# Mutation trials on a minibinder for an Lrp/AsnC family regulator

The target is an Lrp/AsnC family transcriptional regulator from Hyphomicrobiales.

Target sequence: MTPDEKDREILTILREDARISAKALAARVGLARSSLRDRIARLEKSGIIRGYRADIADASNAAVACLLVKLKQTPSPQVIKRLERLPEVKRCLSLAGEIDLLIDIAAESLARLNQIRDEISHFPEVAETTTAVVLRQEI

Starting binder sequence: SKEDDELVQFLKDELKANFPDFDVEVKSAGGNLIVVSFKYIDPKDKDSDRDQELMQFAVEAYQSYIKRINQ

A model of the two together, with the target as the first chain:
């Protein structure tokens, strides 16, 4: 299914505040509450809304890095499967150009971050890694 | 900002002096991030303990700098 203009407006608002009341959201998009409910249900059922999550502040000792990875061959779907098994891997992007993957990692400590980085660097599909450790993140 | 430029140069100088075995870049990325990027100059020198030493050193140097300027 394809979201219409009202669906897109609903999605934009929910992206910012998923706890908005049905009353307030219906008013903002100019819909009756029943129409809003039906649209949200359809967006959920179709998989356009994949779910809802809390954005929770990490502990002050949390460590964050990005790995820039060059693979021996592309595509390498097994690398993606290996990465999915690592909960500290938060995002993986396939890139065009010299670097093949950008991998976002968040861990409870630098020691754990290094273990994850080391494990990824030893995947048989990985040729080279560059590590970018985040020292300050303000947003 | 000018403060970030000074911090970036401080970290570059410290990391290059203490970790000459790495190719190190320090940036203020996106205006809100301070990031240290590193890889071995010679891939044959790869050593997981050395990577951890660099990361730990960078974090400590950053924290020490921030603590000093906030006094």
């Amino acid at each position: 299914m394809t979201p219409d203009e009202k669906d897109r407006e609903i999605l934009t608002i929910l992206r910012e505040d998923a706890r908005i009341s049905a009353k307030a959201l219906a008013a903002r998009v100019g819909l009756a509450r029943s129409s809003l409910r039906d649209r949200i249900a359809r967006l959920e059922k179709s998989g356009i809304i994949r779910g809802y999550r809390a954005d929770i502040a990490d502990a002050s000792n949390a460590a964050v890095a990005c790995l820039l990875v060059k693979l021996k061959q592309t595509p390498s779907p097994q690398v993606i499967k290996r990465l999915e098994r690592l909960p500290e891997v938060k995002r993986c992007l396939s890139l065009a150009g010299e670097i093949d993957l950008l991998i976002d990692i968040a861990a409870e400590s630098l020691a754990r971050l290094n273990q994850i980085r080391d494990e990824i660097s030893h995947f048989p599909e990985v040729a080279e890694t560059t590590t970018a450790v985040v020292l300050r993140q303000e947003i | 900002s000018k403060e970030d430029d000074e911090l970036v140069q401080f970290l570059k100088d410290e990391l290059k002096a203490n970790f000459p075995d790495f190719d190190v870049e320090v940036k203020s990325a996106g205006g809100n991030l301070i990031v240290v990027s590193f890889k071995y100059i010679d891939p044959k020198d790869k050593d997981s303990d050395r990577d951890q030493e660099l990361m730990q050193f960078a974090v400590e140097a950053y924290q020490s700098y921030i603590k000093r300027i906030n006094q």

All structures and mutation effects described here are computed predictions, not experimental measurements.

## Trial 1: K to R at position 39

With K to R at binder position 39, binding probably stays about the same. Both side chains extend from the binder's second strand to form a salt bridge with target E128 and rest against target T130, so either positive group appears to serve. The starting sequence remains the working design.

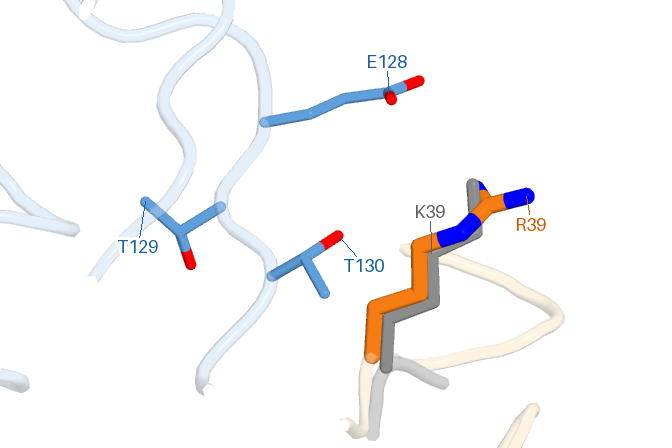
K to R at position 39 beside target E128, T129 and T130, with the old side chain gray, the new one orange and target residues blue. Here and below, any dashes link polar atoms that lie close in one sampled model; the description keeps to bonds found in a majority of the models.

## Trial 2: S to E at position 48, M to H at position 55

With S to E at position 48 and M to H at position 55, affinity will probably decrease. In the binder's second helix, S48 lies against target D118, and M55 against target L110, N114 and V133. The variant cannot be placed reliably on the target. Glutamate may repel target D118, and histidine may suit the largely nonpolar patch poorly, but their effects cannot be separated. Neither is kept.

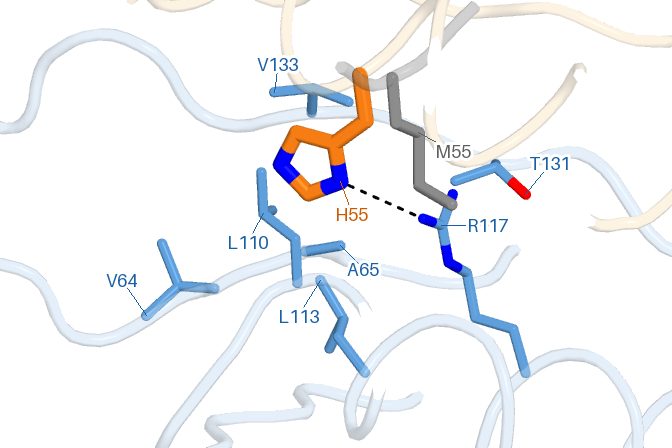
M to H at position 55, with target residues including L110, L113, R117 and V133.

## Trial 3: Y to E at position 62

For Y to E at position 62, the predicted result is rough parity with the working design. Y62, in the binder's second helix, touches target L135 and R136, while glutamate retains only L135. Hydrogen bonds from binder I34 to target R136 and binder Q52 to target N114 also disappear, apparently at little cost. Tyrosine stays.

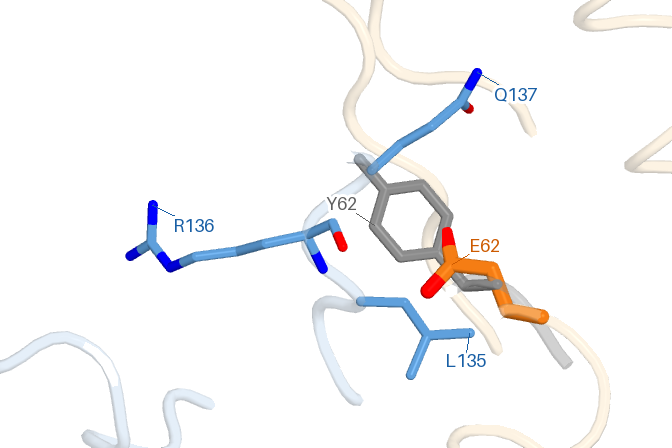
Y to E at position 62 near target L135, R136 and Q137.

## Trial 4: D to Q at position 4, M to D at position 55

Following D to Q at position 4 and M to D at position 55, predicted binding is reduced. No dependable model of the complex emerges. Glutamine cannot reproduce the salt bridge from binder D4 to target R136, and aspartate would put a charge where methionine meets target L110 and V133. Either could contribute, and both are discarded.

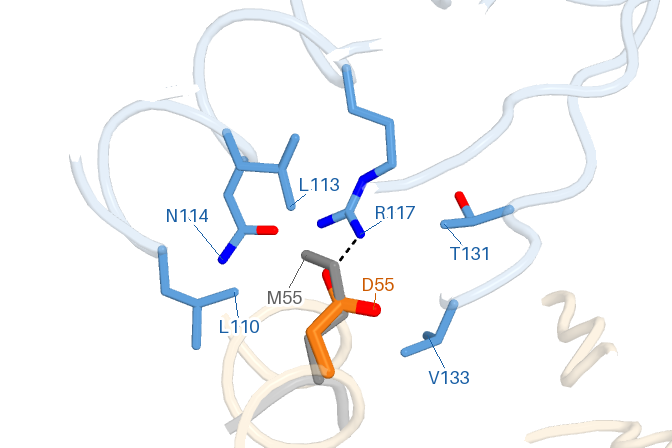
M to D at position 55, with target residues including L110, N114 and V133.

## Trial 5: V to I at position 36

The mutation V to I at position 36 yields what is expected to be a looser binder than the working design. Binder V36 sits mid-strand, pairing its backbone with target V133 and touching target L135. The variant's binding arrangement is uncertain, so crowding by the extra carbon is only a possible explanation. Valine stays.

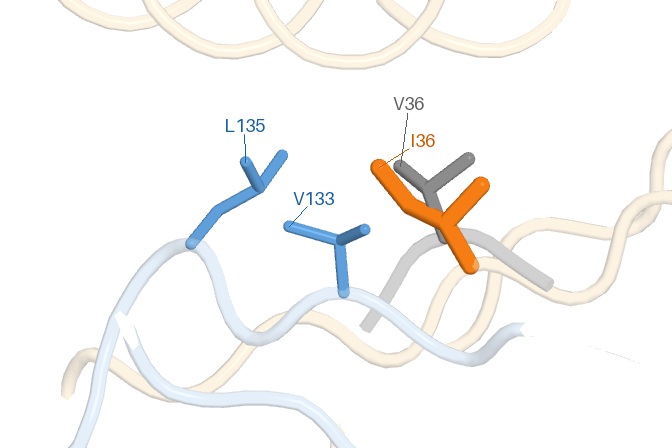
V to I at position 36 near target V133 and L135, with the variant superimposed on the working design's pose.

## Trial 6: N to K at position 32

The variant with N to K at position 32 is predicted to bind about as well as the working design. At the start of the binder's second strand, lysine preserves the backbone hydrogen bond to target E138 but no longer packs against it. Binder Y62 gains a hydrogen bond to target R136, while binder Q52 loses one to target N114. These changes may offset each other, and the mutation is not adopted here.

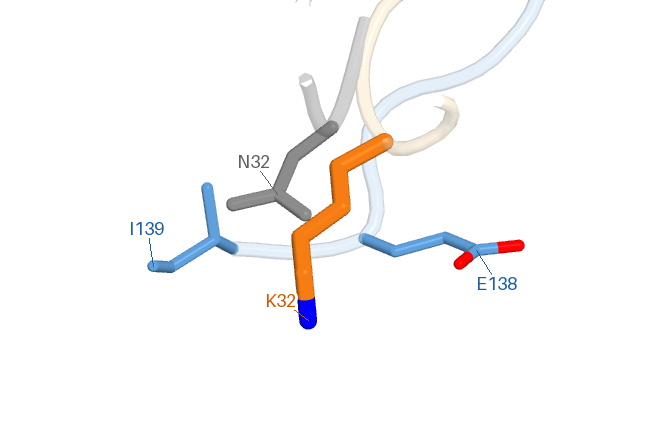
N to K at position 32 beside target E138 and I139.

## Trial 7: L to N at position 33, I to W at position 34

For the variant with L to N at position 33 and I to W at position 34, binding probably deteriorates. Binder L33 touches target Q137, while binder I34 meets target L135 and R136 through both packing and backbone hydrogen bonds. The variant has no trustworthy placement. Bulky tryptophan might obstruct the strand pairing, or asparagine might favor the strand less than leucine does. Both are dropped.

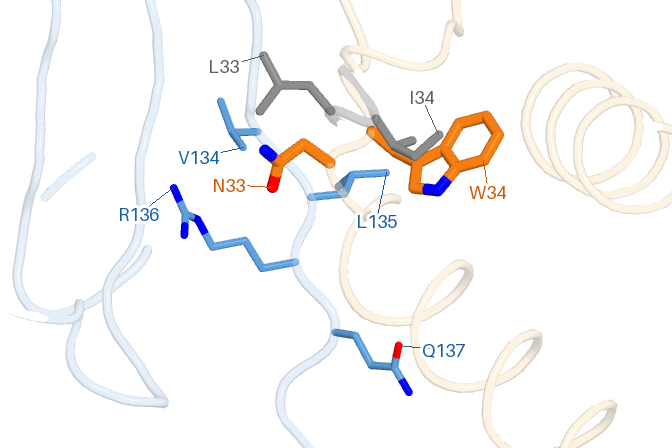
L to N at position 33 and I to W at position 34 along target V134 to Q137.

## Trial 8: D to N at position 4, L to Q at position 33

With D to N at position 4 and L to Q at position 33, affinity will probably stay put. Position 4 loses its salt bridge to target R136 and only grazes target Q137, while position 33 shifts from target Q137 to V134. Binder I34 lets go of target R136, but binder Y62 gains hydrogen bonds to the backbone of target R136 and Q137, which may compensate. Neither mutation is carried forward.

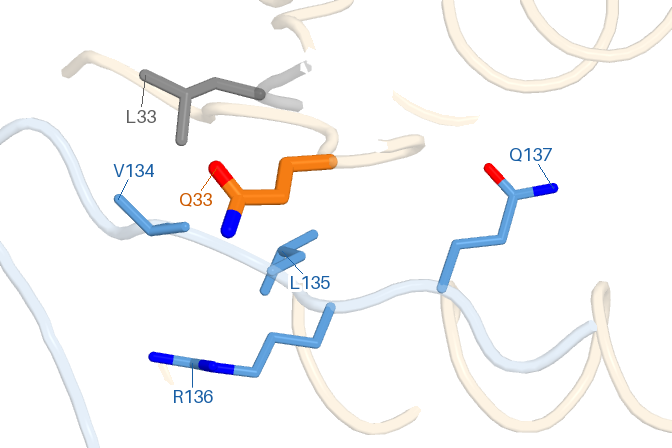
L to Q at position 33 beside target V134 to Q137.

## Trial 9: I to L at position 34

For I to L at position 34, the computed result is a gain in binding over the working design. Leucine keeps the same backbone hydrogen bonds and packing with target L135 and R136. Binder L33 adds a contact with target V134, while binder Q52 loses its hydrogen bond to target N114. Moving the side-chain branch away from the backbone may let the strands fit more comfortably, though the contacts do not establish this. L34 enters the working design.

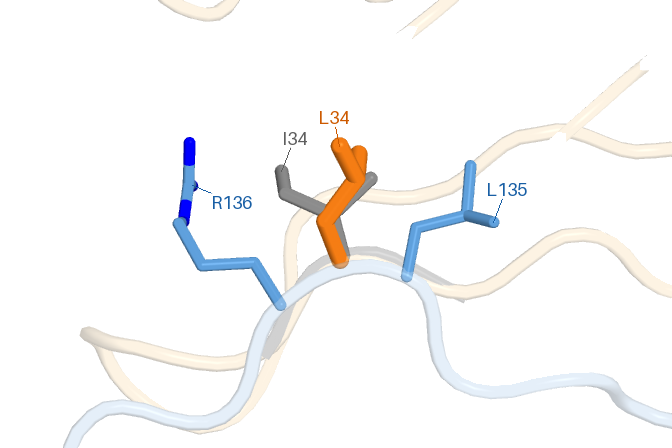
I to L at position 34 against target L135 and R136.

## Trial 10: N to K at position 32, D to M at position 51

Following N to K at position 32 and D to M at position 51, predicted binding is greatly enhanced. Position 32 keeps its backbone bond to target E138 and moves its packing to target I139. In the second helix, position 51 gives up a salt bridge with target R117 but still lies against it. Binder G31 gains a backbone hydrogen bond to target R136, and binder Q52 touches target A111 and regains its bond to target N114. Packing of binder L33 with target V134, and of binder K39 with target T130, is lost.

Methionine may suit the nonpolar stem of the arginine. Lysine alone was neutral in trial 6, which points toward M51 or the combination, although that trial lacked L34. Both mutations are kept.

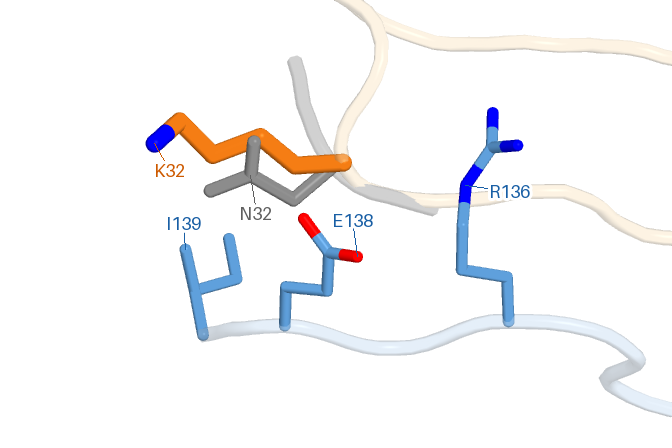
N to K at position 32 near target R136, E138 and I139.

## Trial 11: K to R at position 32

The mutation K to R at position 32 gives a binder predicted to be about as tight as the working design. Arginine retains the backbone bond to target E138 and the contact with target I139. It also packs against E138, without evident benefit, so lysine stays.

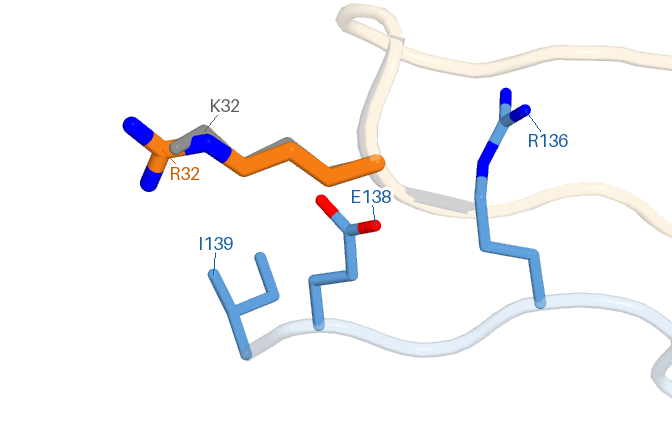
K to R at position 32 near target R136, E138 and I139.

## Trial 12: L to K at position 34

The variant with L to K at position 34 is modelled as a far worse binder than the working design. Lysine holds on to target L135 but loses both packing and backbone bonding with target R136. Hydrogen bonds from binder G31 to target R136 and binder K32 to target E138 vanish too, as does the contact of binder A58 with target L135. A positive charge in this nonpolar spot, close to an arginine, plausibly loosens the end of the strand pairing. Leucine is retained.

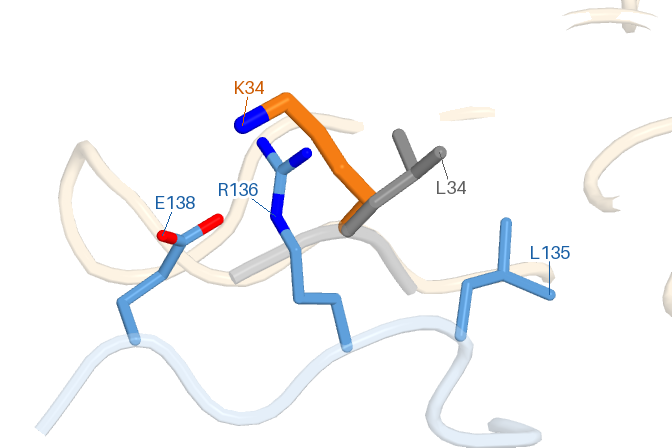
L to K at position 34 near target L135, R136 and E138.

## Trial 13: S to T at position 37

With S to T at position 37, binding probably persists almost unchanged. Serine, in the binder's second strand, rests on target A132, whereas threonine only brushes target T130, T131 and A132. The added methyl group seems tolerated but finds no useful packing, and serine stays.

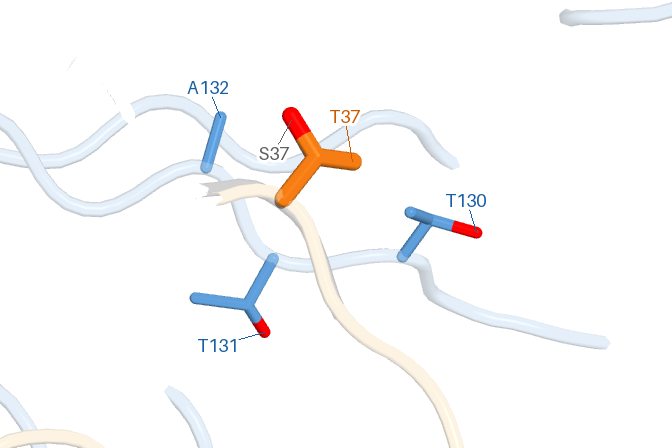
S to T at position 37 opposite target T130, T131 and A132.

## Trial 14: F to Y at position 38

With F to Y at position 38, affinity will probably fall. This strand residue keeps its backbone bond and packing with target T131 and now reaches target V133. However, binder Q52 loses its contact with target A111 and its hydrogen bond to target N114, and binder M55 leaves target L110. Accommodating the hydroxyl may displace the second helix. The mutation is discarded.

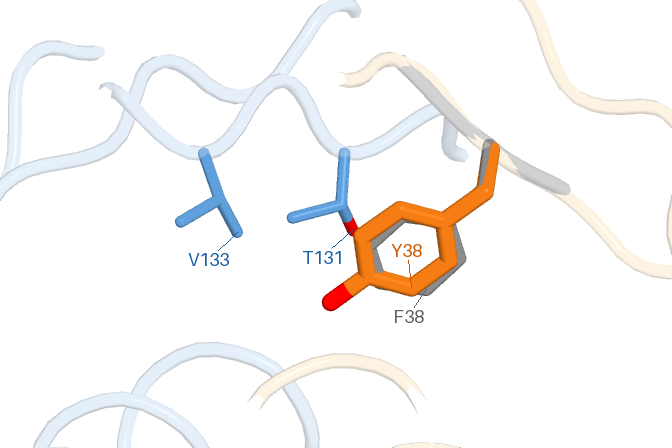
F to Y at position 38 beside target T131 and V133.

## Trial 15: L to E at position 7, M to I at position 55

For L to E at position 7 with M to I at position 55, the predicted result is a loss in binding relative to the working design. L7, in the binder's first helix, hardly reaches target R136. Glutamate forms a salt bridge there, but binder D4 loses its own. Isoleucine keeps methionine's partners, target L110, N114 and V133, yet binder Q56 and A58 lose target L110 and L135, respectively, while binder Y62 gains a hydrogen bond to target R136.

One salt bridge may simply replace another while the branched isoleucine unsettles the helix, but neither mutation is tested alone. Both are dropped.

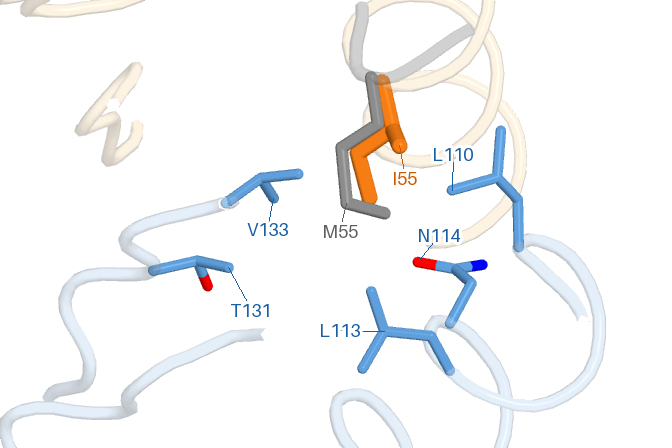
M to I at position 55, with target residues including L110, N114 and V133.

## Trial 16: V to I at position 35

Following V to I at position 35, predicted binding is essentially unaltered. Both residues rest against target A132, and the loss of contact between binder A58 and target L135 has little apparent effect. This strand position seems to have more room than position 36. Valine stays.

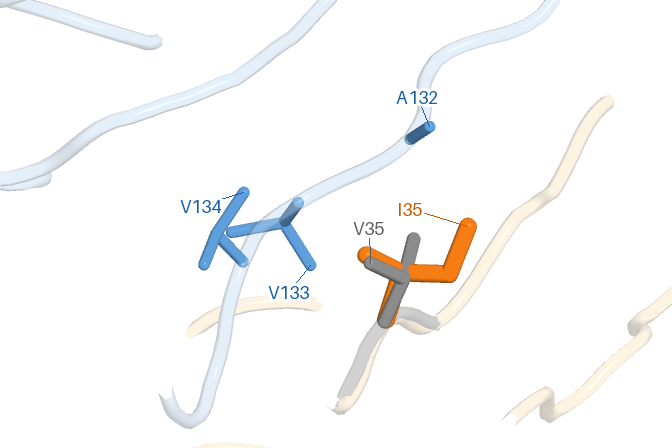
V to I at position 35 opposite target A132, V133 and V134.

## Trial 17: K to L at position 32

The mutation K to L at position 32 produces a binder expected to be about as tight as the working design. Packing moves from target I139 to E138, and the backbone bond to E138 persists. A positive charge therefore seems unnecessary here. The working design keeps lysine.

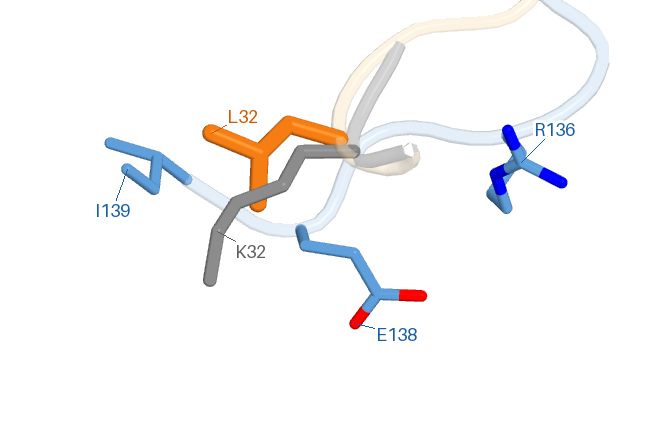
K to L at position 32 near target R136, E138 and I139.

## Trial 18: M to N at position 51

The variant with M to N at position 51 is predicted to bind worse than the working design. Both side chains touch target R117, so the contacts alone do not explain the difference. Together with trial 10, the result suggests that a long nonpolar side chain covers the arginine's stem better than a short polar one. Methionine is retained.

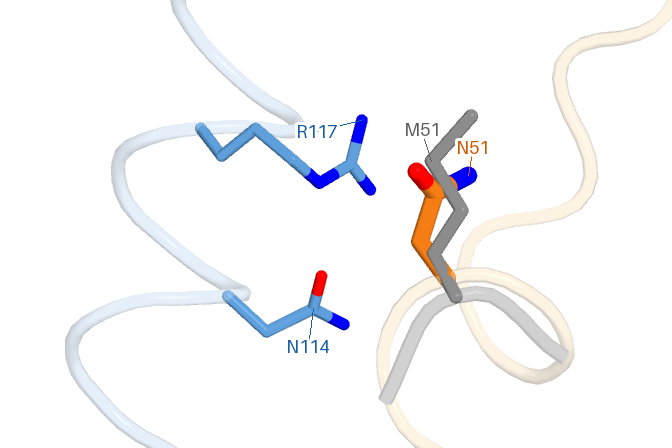
M to N at position 51 beside target N114 and R117.

## Trial 19: A to L at position 61, Y to D at position 62

For the variant with A to L at position 61 and Y to D at position 62, binding probably weakens. Position 61 makes no consistent target contact in either form. Position 62 trades packing with target L135 and R136 for a salt bridge to R136, while binder D4 and G31 lose their bonds to that arginine. Competition for it is possible, but glutamate at 62 was tolerated in trial 3, and leucine at 61 could act within the binder. Neither is kept.

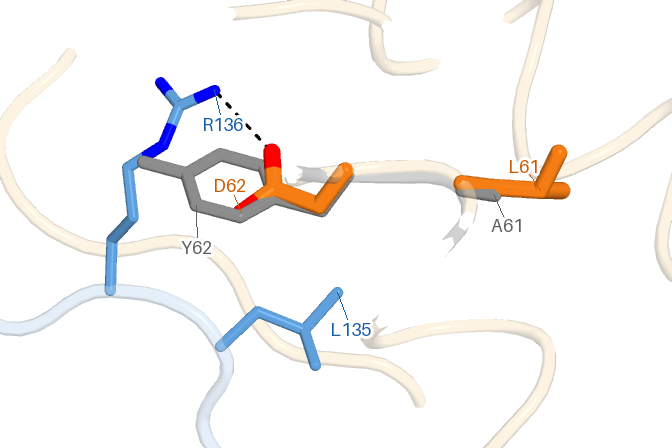
A to L at position 61 and Y to D at position 62, with target L135 and R136.

## The final design and what the target favors

The best design carries I to L at position 34, N to K at position 32 and D to M at position 51. It is predicted to bind far better than the starting design, and its interface is modelled with confidence.

Final binder sequence: SKEDDELVQFLKDELKANFPDFDVEVKSAGGKLLVVSFKYIDPKDKDSDRMQELMQFAVEAYQSYIKRINQ

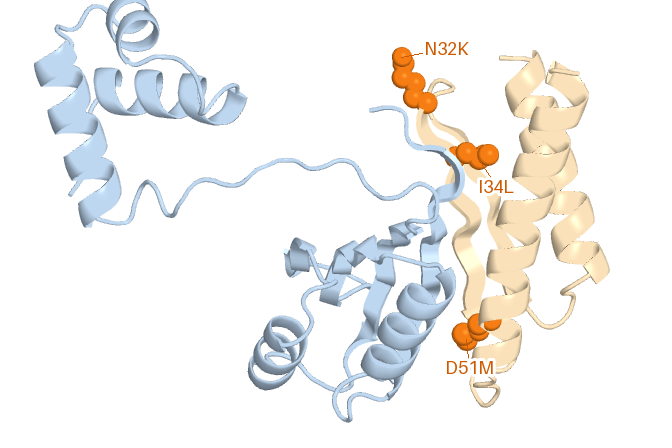
The whole final complex, with the target pale blue, the binder pale orange and side chains that differ from the start as orange spheres.

The predictions favor a binder strand that pairs through the backbone of positions 32, 34, 36 and 38 with the target stretch from T131 to E138. Leucine is the preferred residue tried at 34, valine is favored over isoleucine at 36, and phenylalanine over tyrosine at 38. Position 32 accepts varied side chains, 35 and 37 tolerate small additions, and either lysine or arginine at 39 can meet target E128.

In the binder's second helix, the predictions favor flexible, nonpolar methionine at 51, against target R117. They also support keeping it at 55, against target L110, N114 and V133, although every replacement there came with a second mutation.

They argue against lysine at 34, extra bulk at 36, a hydroxyl at 38 and a short polar residue at 51. Variants with a new salt bridge to target R136 lose the existing one and bring no predicted gain. Overall, the models favor intact backbone pairing supported by closely fitting nonpolar side chains.